Biochemist: The target is a cyclase from Rhodobacterales.

Target sequence: MQLLLQIDTPDYDGWKSTWDSGAEDRANSGLTQLQLWRAVDHGAAFALLEVHNPAHAKDWLAKETSFGGVTTATFLRTV

Starting binder: QRRKIEAEAKSREGRQRLVRAAYDAWIEYAESQGKSPDEYPELTITIRPNGVIVEADDEYEEALEEALERAA

A model of the two together, with the target as the first chain:
């Protein structure tokens, strides 16, 4: 199971600093960062995460609703 | 056919409850229909300051609406 995040943020550098500080919390939630992108021309980051523990990923996502902007989370499966 | 379900929340804690409720209802309904994890339809949760938008196959709409209403 994968989780694709789009995080709208007017301050990528501030968001990235907070994101990097949360690396241990993501790991403890069974999330592995597979890819991270920055939008070319607008304030957004995109993260692709592997979900090793769906129950912990749910709790992590609910807690992370304080990204300071709109977050779109899509749970995905490999086909 | 996919459906969008909106739920309002005035607080961070309210948004957190809605996110958990949507996810749990999605899993519980899929399991009640005998689906394995590789058969789960796509779930999208959009988190906004004023609430959440949940998007899933219309089969899940009633279960998601009930769960979001309870969590509100």
């Amino acid at each position: 199971m994968q989780l694709l995040l789009q995080i709208d943020t007017p301050d990528y550098d501030g968001w990235k600093s907070t994101w990097d500080s949360g690396a241990e919390d993501r790991a403890n939630s069974g999330l592995t960062q597979l890819q991270l992108w920055r939008a070319v021309d607008h304030g957004a980051a995109f993260a692709l995460l592997e979900v090793h523990n769906p129950a912990h990923a749910k709790d992590w996502l609910a807690k992370e609703t304080s990204f300071g902007g709109v977050t779109t989370a899509t749970f995905l499966r490999t086909v | 056919q996919r459906r969008k379900i909106e739920a309002e929340a005035k607080s961070r804690e309210g948004r957190q409850r809605l996110v958990r409720a949507a996810y749990d209802a999605w899993i519980e309904y899929a399991e009640s229909q005998g689906k394995s994890p590789d058969e789960y339809p796509e779930l999208t949760i959009t988190i906004r300051p004023n609430g959440v938008i949940v998007e899933a196959d219309d089969e899940y709409e009633e279960a998601l609406e009930e769960a979001l209403e309870r969590a509100a």

Structural biologist: All structures and outcomes here are computed predictions, not measurements.

Biochemist: The first trial changes I to P at position 47. This binder strand residue touches target L61 and T65 and pairs with T71's backbone. Does the change raise, lower or preserve binding?

Structural biologist: It lowers predicted binding, and no reliable pose emerges. Proline lacks an amide hydrogen, so it probably disrupts the strand pairing.

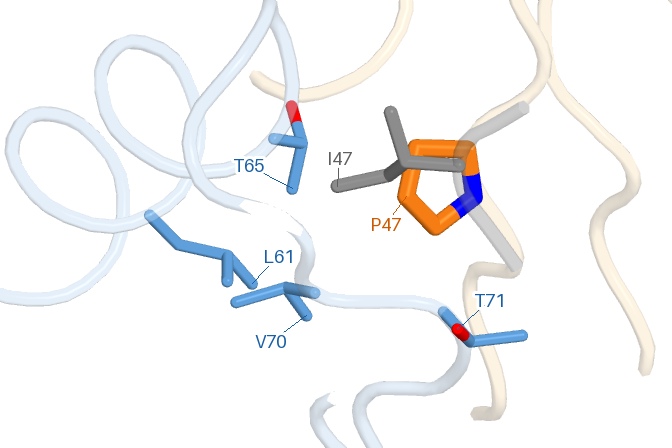
I to P at position 47, with the old side chain gray, the new one orange, and target L61, T65, V70 and T71 blue. Only one of the repeated predictions is pictured each time, with dashes for its possible hydrogen bonds; the discussion ignores those that don't recur across predictions.

Biochemist: Do T to P at position 44 and I to R at position 47 together reduce affinity? Binder T44 hydrogen-bonds to target T74, while I47 lies against target L61 and T65.

Structural biologist: Yes, predicted affinity decreases, and the placement is uncertain. Proline may distort the strand, or arginine may suit the nonpolar contact poorly; their effects aren't separated.

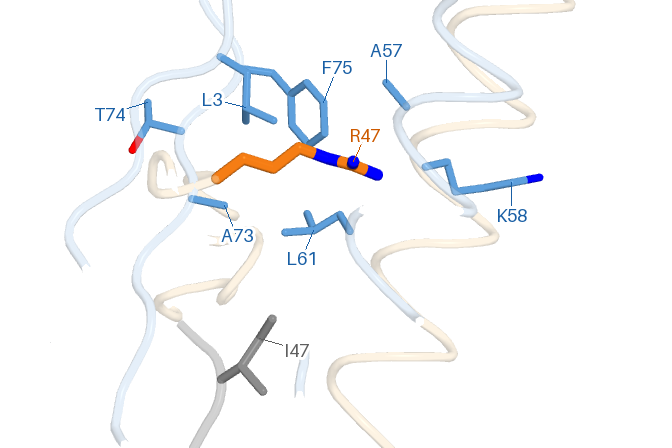
I to R at position 47, overlaid on the parent's pose, near target K58, L61 and A73.

Biochemist: In the binder's helix, Q16 touches target A62 and K63 and hydrogen-bonds to A62's backbone, while V19 meets target L61 and A62. Should Q to W at position 16 with V to A at position 19 strengthen or weaken binding?

Structural biologist: They're predicted to weaken it, leaving no dependable pose. Tryptophan could crowd the site, and alanine could leave a gap.

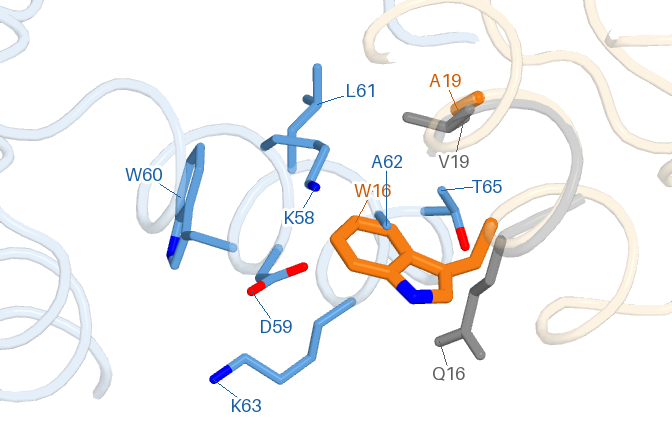
Q to W at position 16 and V to A at position 19, overlaid on the parent's pose, near target L61, A62 and K63.

Biochemist: Would ordering I to R at position 45 give me a better binder? I45 pairs with the backbone of target A73.

Structural biologist: No, a worse one is predicted, with uncertain docking. Arginine can make the same backbone bonds, so its long, charged side chain is the likelier problem.

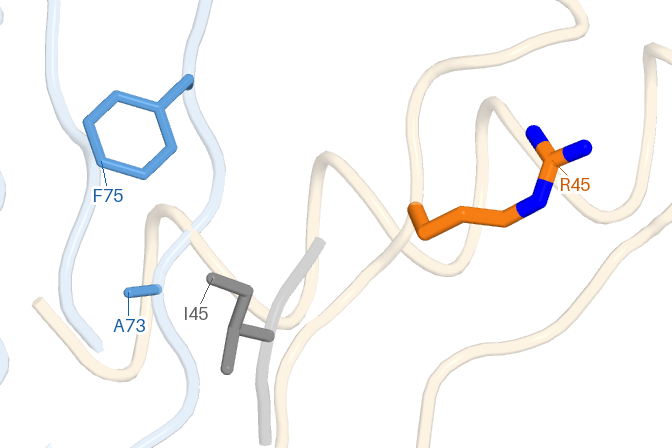
I to R at position 45, overlaid on the parent's pose, near target A73 and F75.

Biochemist: Binder loop residue E39 grazes target R77. Does E to Q at position 39 raise, lower or preserve binding?

Structural biologist: It roughly preserves predicted binding, so the parent stays. The charge seems to matter little, though the variant's pose is too uncertain to interpret.

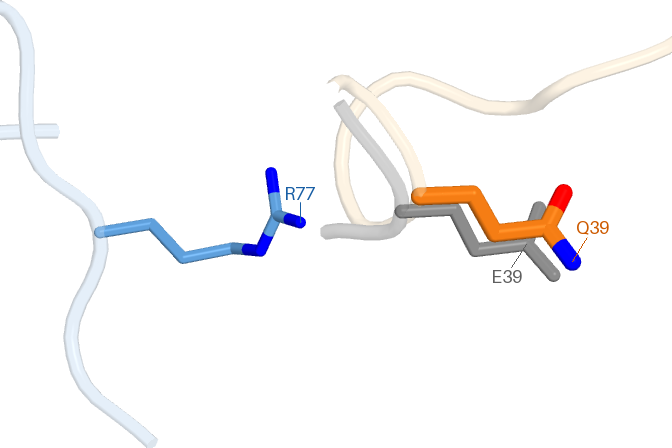
E to Q at position 39, near target R77.

Biochemist: Does Q to E at position 16 reduce affinity? That's the glutamine against target A62 and K63.

Structural biologist: No, predicted affinity increases greatly, and this becomes the parent. E16 still touches both but loses the hydrogen bond, and binder L43 now meets target F75. Attraction to K63's positive charge may help, although no salt bridge appears.

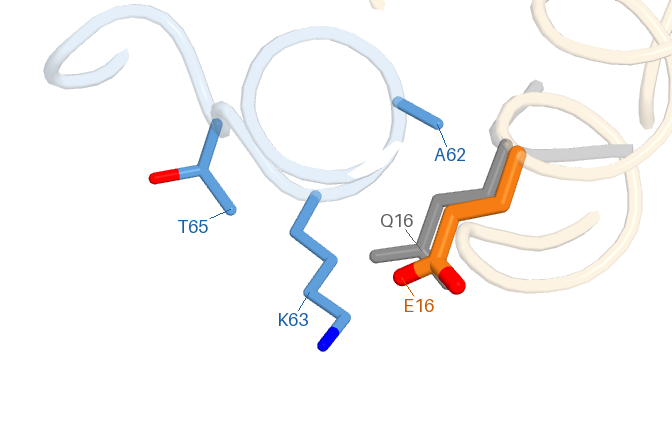
Q to E at position 16, near target A62, K63 and T65.

Biochemist: Binder R20 touches target K58 and A62, forms a salt bridge with D59 and sits near the like-charged K63. Should R to E at position 20 strengthen or weaken binding?

Structural biologist: Neither; predicted binding stays about the same, and R20 stays. Glutamate keeps the packing but faces D59's negative charge. New contacts may compensate: binder R12, W26 and Y40 reach target T65, F75 and M1, respectively.

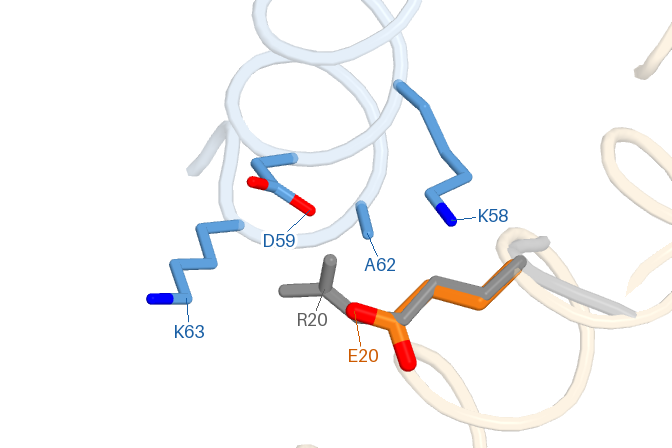
R to E at position 20, near target K58, D59, A62 and K63.

Biochemist: Would E to T at position 16, against target A62 and K63, give me a better binder?

Structural biologist: No, the prediction is far worse, without a trustworthy pose. Threonine is shorter, uncharged and less comfortable in a helix, any of which could matter.

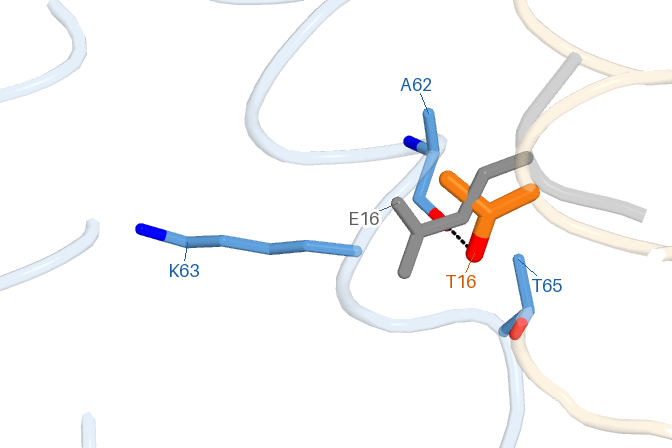
E to T at position 16, near target A62, K63 and T65.

Biochemist: Binder Y23 touches target P54, K58 and F75, and Y40's backbone hydrogen-bonds to target R77. Do Y to V at position 23 and Y to F at position 40 raise, lower or preserve binding?

Structural biologist: They raise predicted binding greatly, and both are carried forward. V23 touches target K58, and F40 rests on target M1. Binder W26 and I27 gain contacts with target F75 and P54, while binder T46 loses its hydrogen bond to target T72. A smaller residue may let the helix settle closer, but neither change alone can be credited.

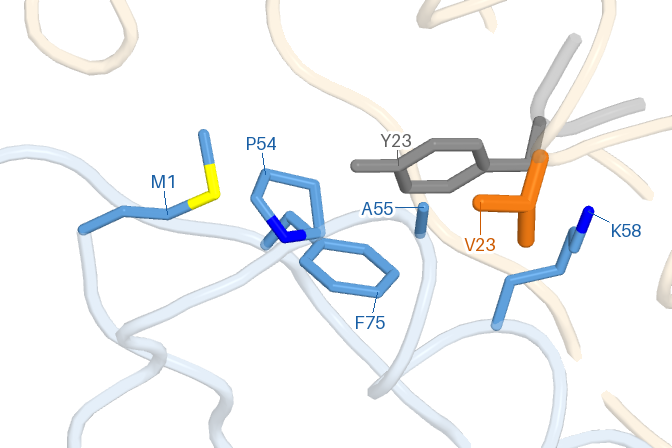
Y to V at position 23, near target P54, K58 and F75.

Biochemist: Do E to L at position 42 and I to R at position 45 reduce affinity? E42 only brushes target F75, and I45 pairs with target A73.

Structural biologist: Yes, predicted affinity drops sharply, and the pose is unresolved. I suspect the arginine, which also hurts alone, but leucine's part is unknown.

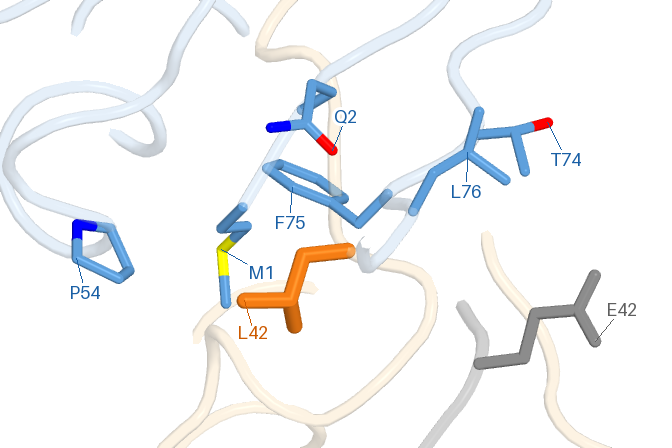
E to L at position 42, overlaid on the parent's pose, near target T74, F75 and L76.

Biochemist: Binder R12 hydrogen-bonds to the backbone of target K63. Should R to M at position 12 strengthen or weaken binding?

Structural biologist: Neither; predicted binding is about level, and the parent stays. Methionine merely grazes target T65, suggesting that the hydrogen bond is dispensable.

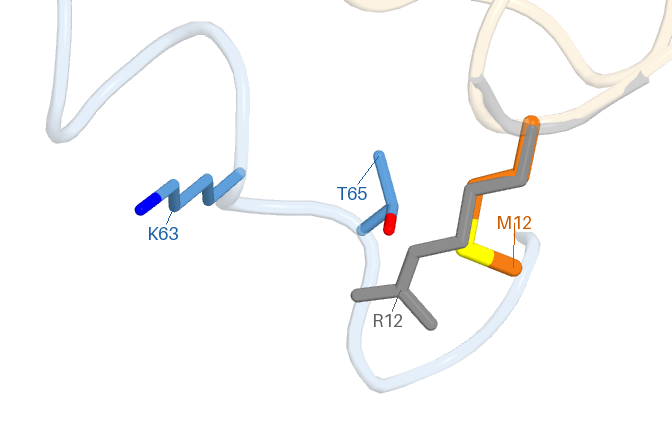
R to M at position 12, near target K63 and T65.

Biochemist: Would ordering F to H at position 40 give me a better binder? F40 rests on target M1.

Structural biologist: No, a much worse one is expected. H40's backbone bonds to target R77, but the M1 contact goes, and binder I27 and L43 lose target P54 and F75. The more polar ring probably supports this hydrophobic cluster poorly.

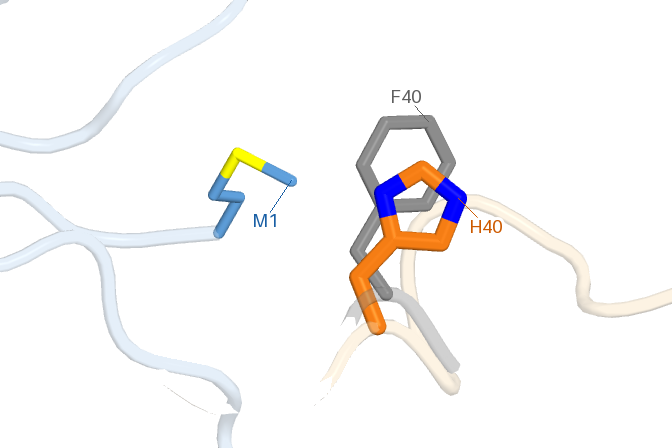
F to H at position 40, near target M1.

Biochemist: Binder helix residue A25 has no consistent target contact. Does A to G at position 25 raise, lower or preserve binding?

Structural biologist: It raises predicted binding and joins the parent. G25 has no consistent contact either, but binder V23 gains target F75, and binder E42 gains target T74 and L76. Glycine usually destabilizes helices; a small repositioning might outweigh that, though the contacts don't establish the cause.

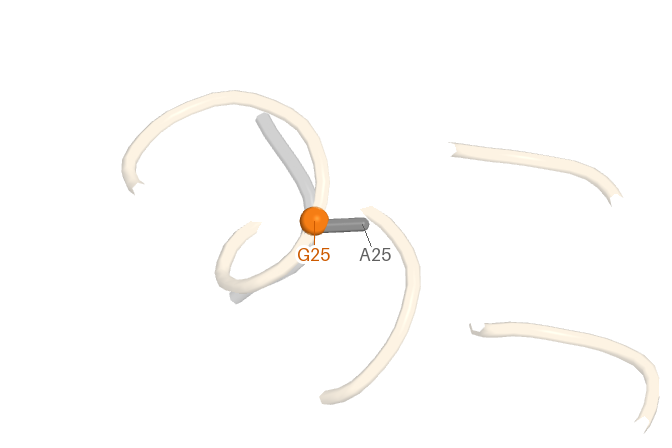
A to G at position 25, with no target residue close enough to draw.

Biochemist: Does V to M at position 19, against target L61 and A62, reduce affinity?

Structural biologist: Yes, modelled affinity falls steeply. Methionine keeps both contacts and adds target K58. Binder R12 reaches target S66, and binder E39's backbone bonds to target R77. However, binder I47 loses target L61, and binder R20's like-charged neighbor becomes target K58 instead of K63. The longer side chain may displace the surrounding packing.

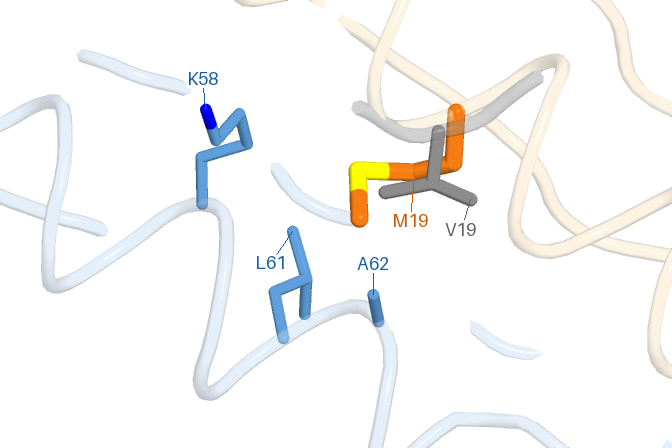
V to M at position 19, near target K58, L61 and A62.

Biochemist: On this parent, should R to E at position 20 strengthen or weaken binding? R20 still touches target K58 and A62 and bridges to D59.

Structural biologist: It's predicted to weaken it greatly. Glutamate again keeps the packing and swaps the salt bridge for a like-charge pairing. This time no contacts appear elsewhere, which may explain why only the earlier parent tolerates it.

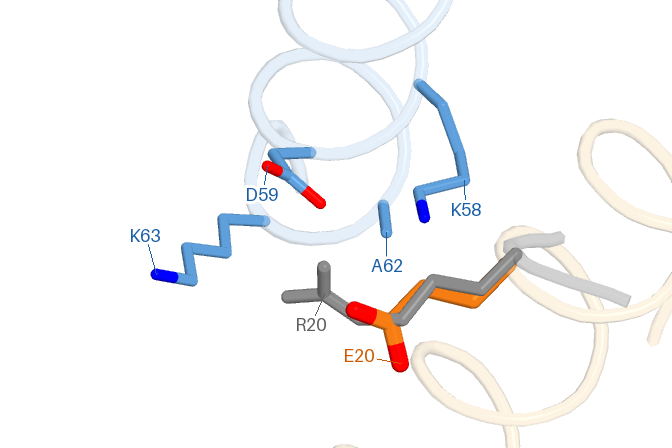
R to E at position 20, near target K58, D59, A62 and K63.

Biochemist: Would P to I at position 41 give me a better binder? This loop proline just skims target F75.

Structural biologist: No, a worse one is predicted. Isoleucine finds no lasting contact, and binder E42 loses target T74 and L76. Proline probably holds the loop in shape.

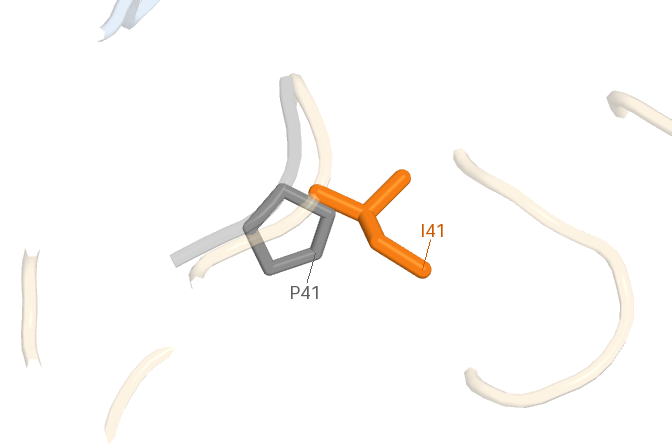
P to I at position 41, with no target residue close enough to draw.

Biochemist: Which design is best overall?

Structural biologist: The one carrying Q to E at position 16, Y to V at position 23, A to G at position 25 and Y to F at position 40. It's predicted to bind far better than the start, with a confidently modelled interface.

Its sequence: QRRKIEAEAKSREGRERLVRAAVDGWIEYAESQGKSPDEFPELTITIRPNGVIVEADDEYEEALEEALERAA

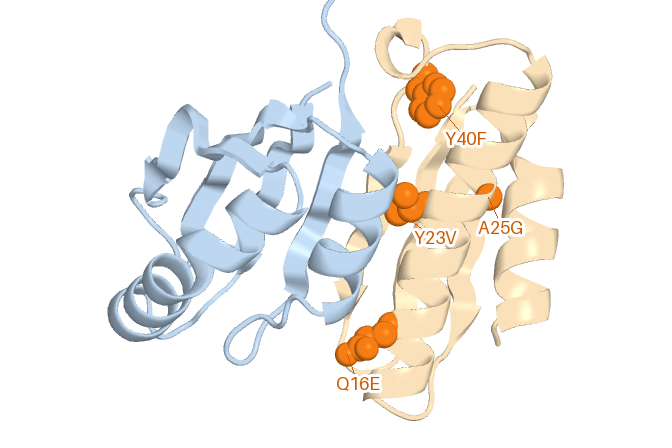
The whole final complex, target pale blue and binder pale orange, with side chains that differ from the start as orange spheres.

Biochemist: What does this target want from a binder?

Structural biologist: The predictions favor a strand whose L43, I45 and I47 pair with the backbones of target F75, A73 and T71. Beside it, they favor compact, nonpolar V19 against target L61 and A62, and hydrophobic V23, W26, I27 and F40 around target M1, P54 and F75. The preferred charges are complementary: binder E16 near target K63, R20 with target D59, and D24 with target K58. Binder G25 and P41 seem to help indirectly.

They argue against proline or arginine at the strand's pairing positions, threonine at 16, methionine at 19, histidine at 40 and, in the best design, glutamate at 20.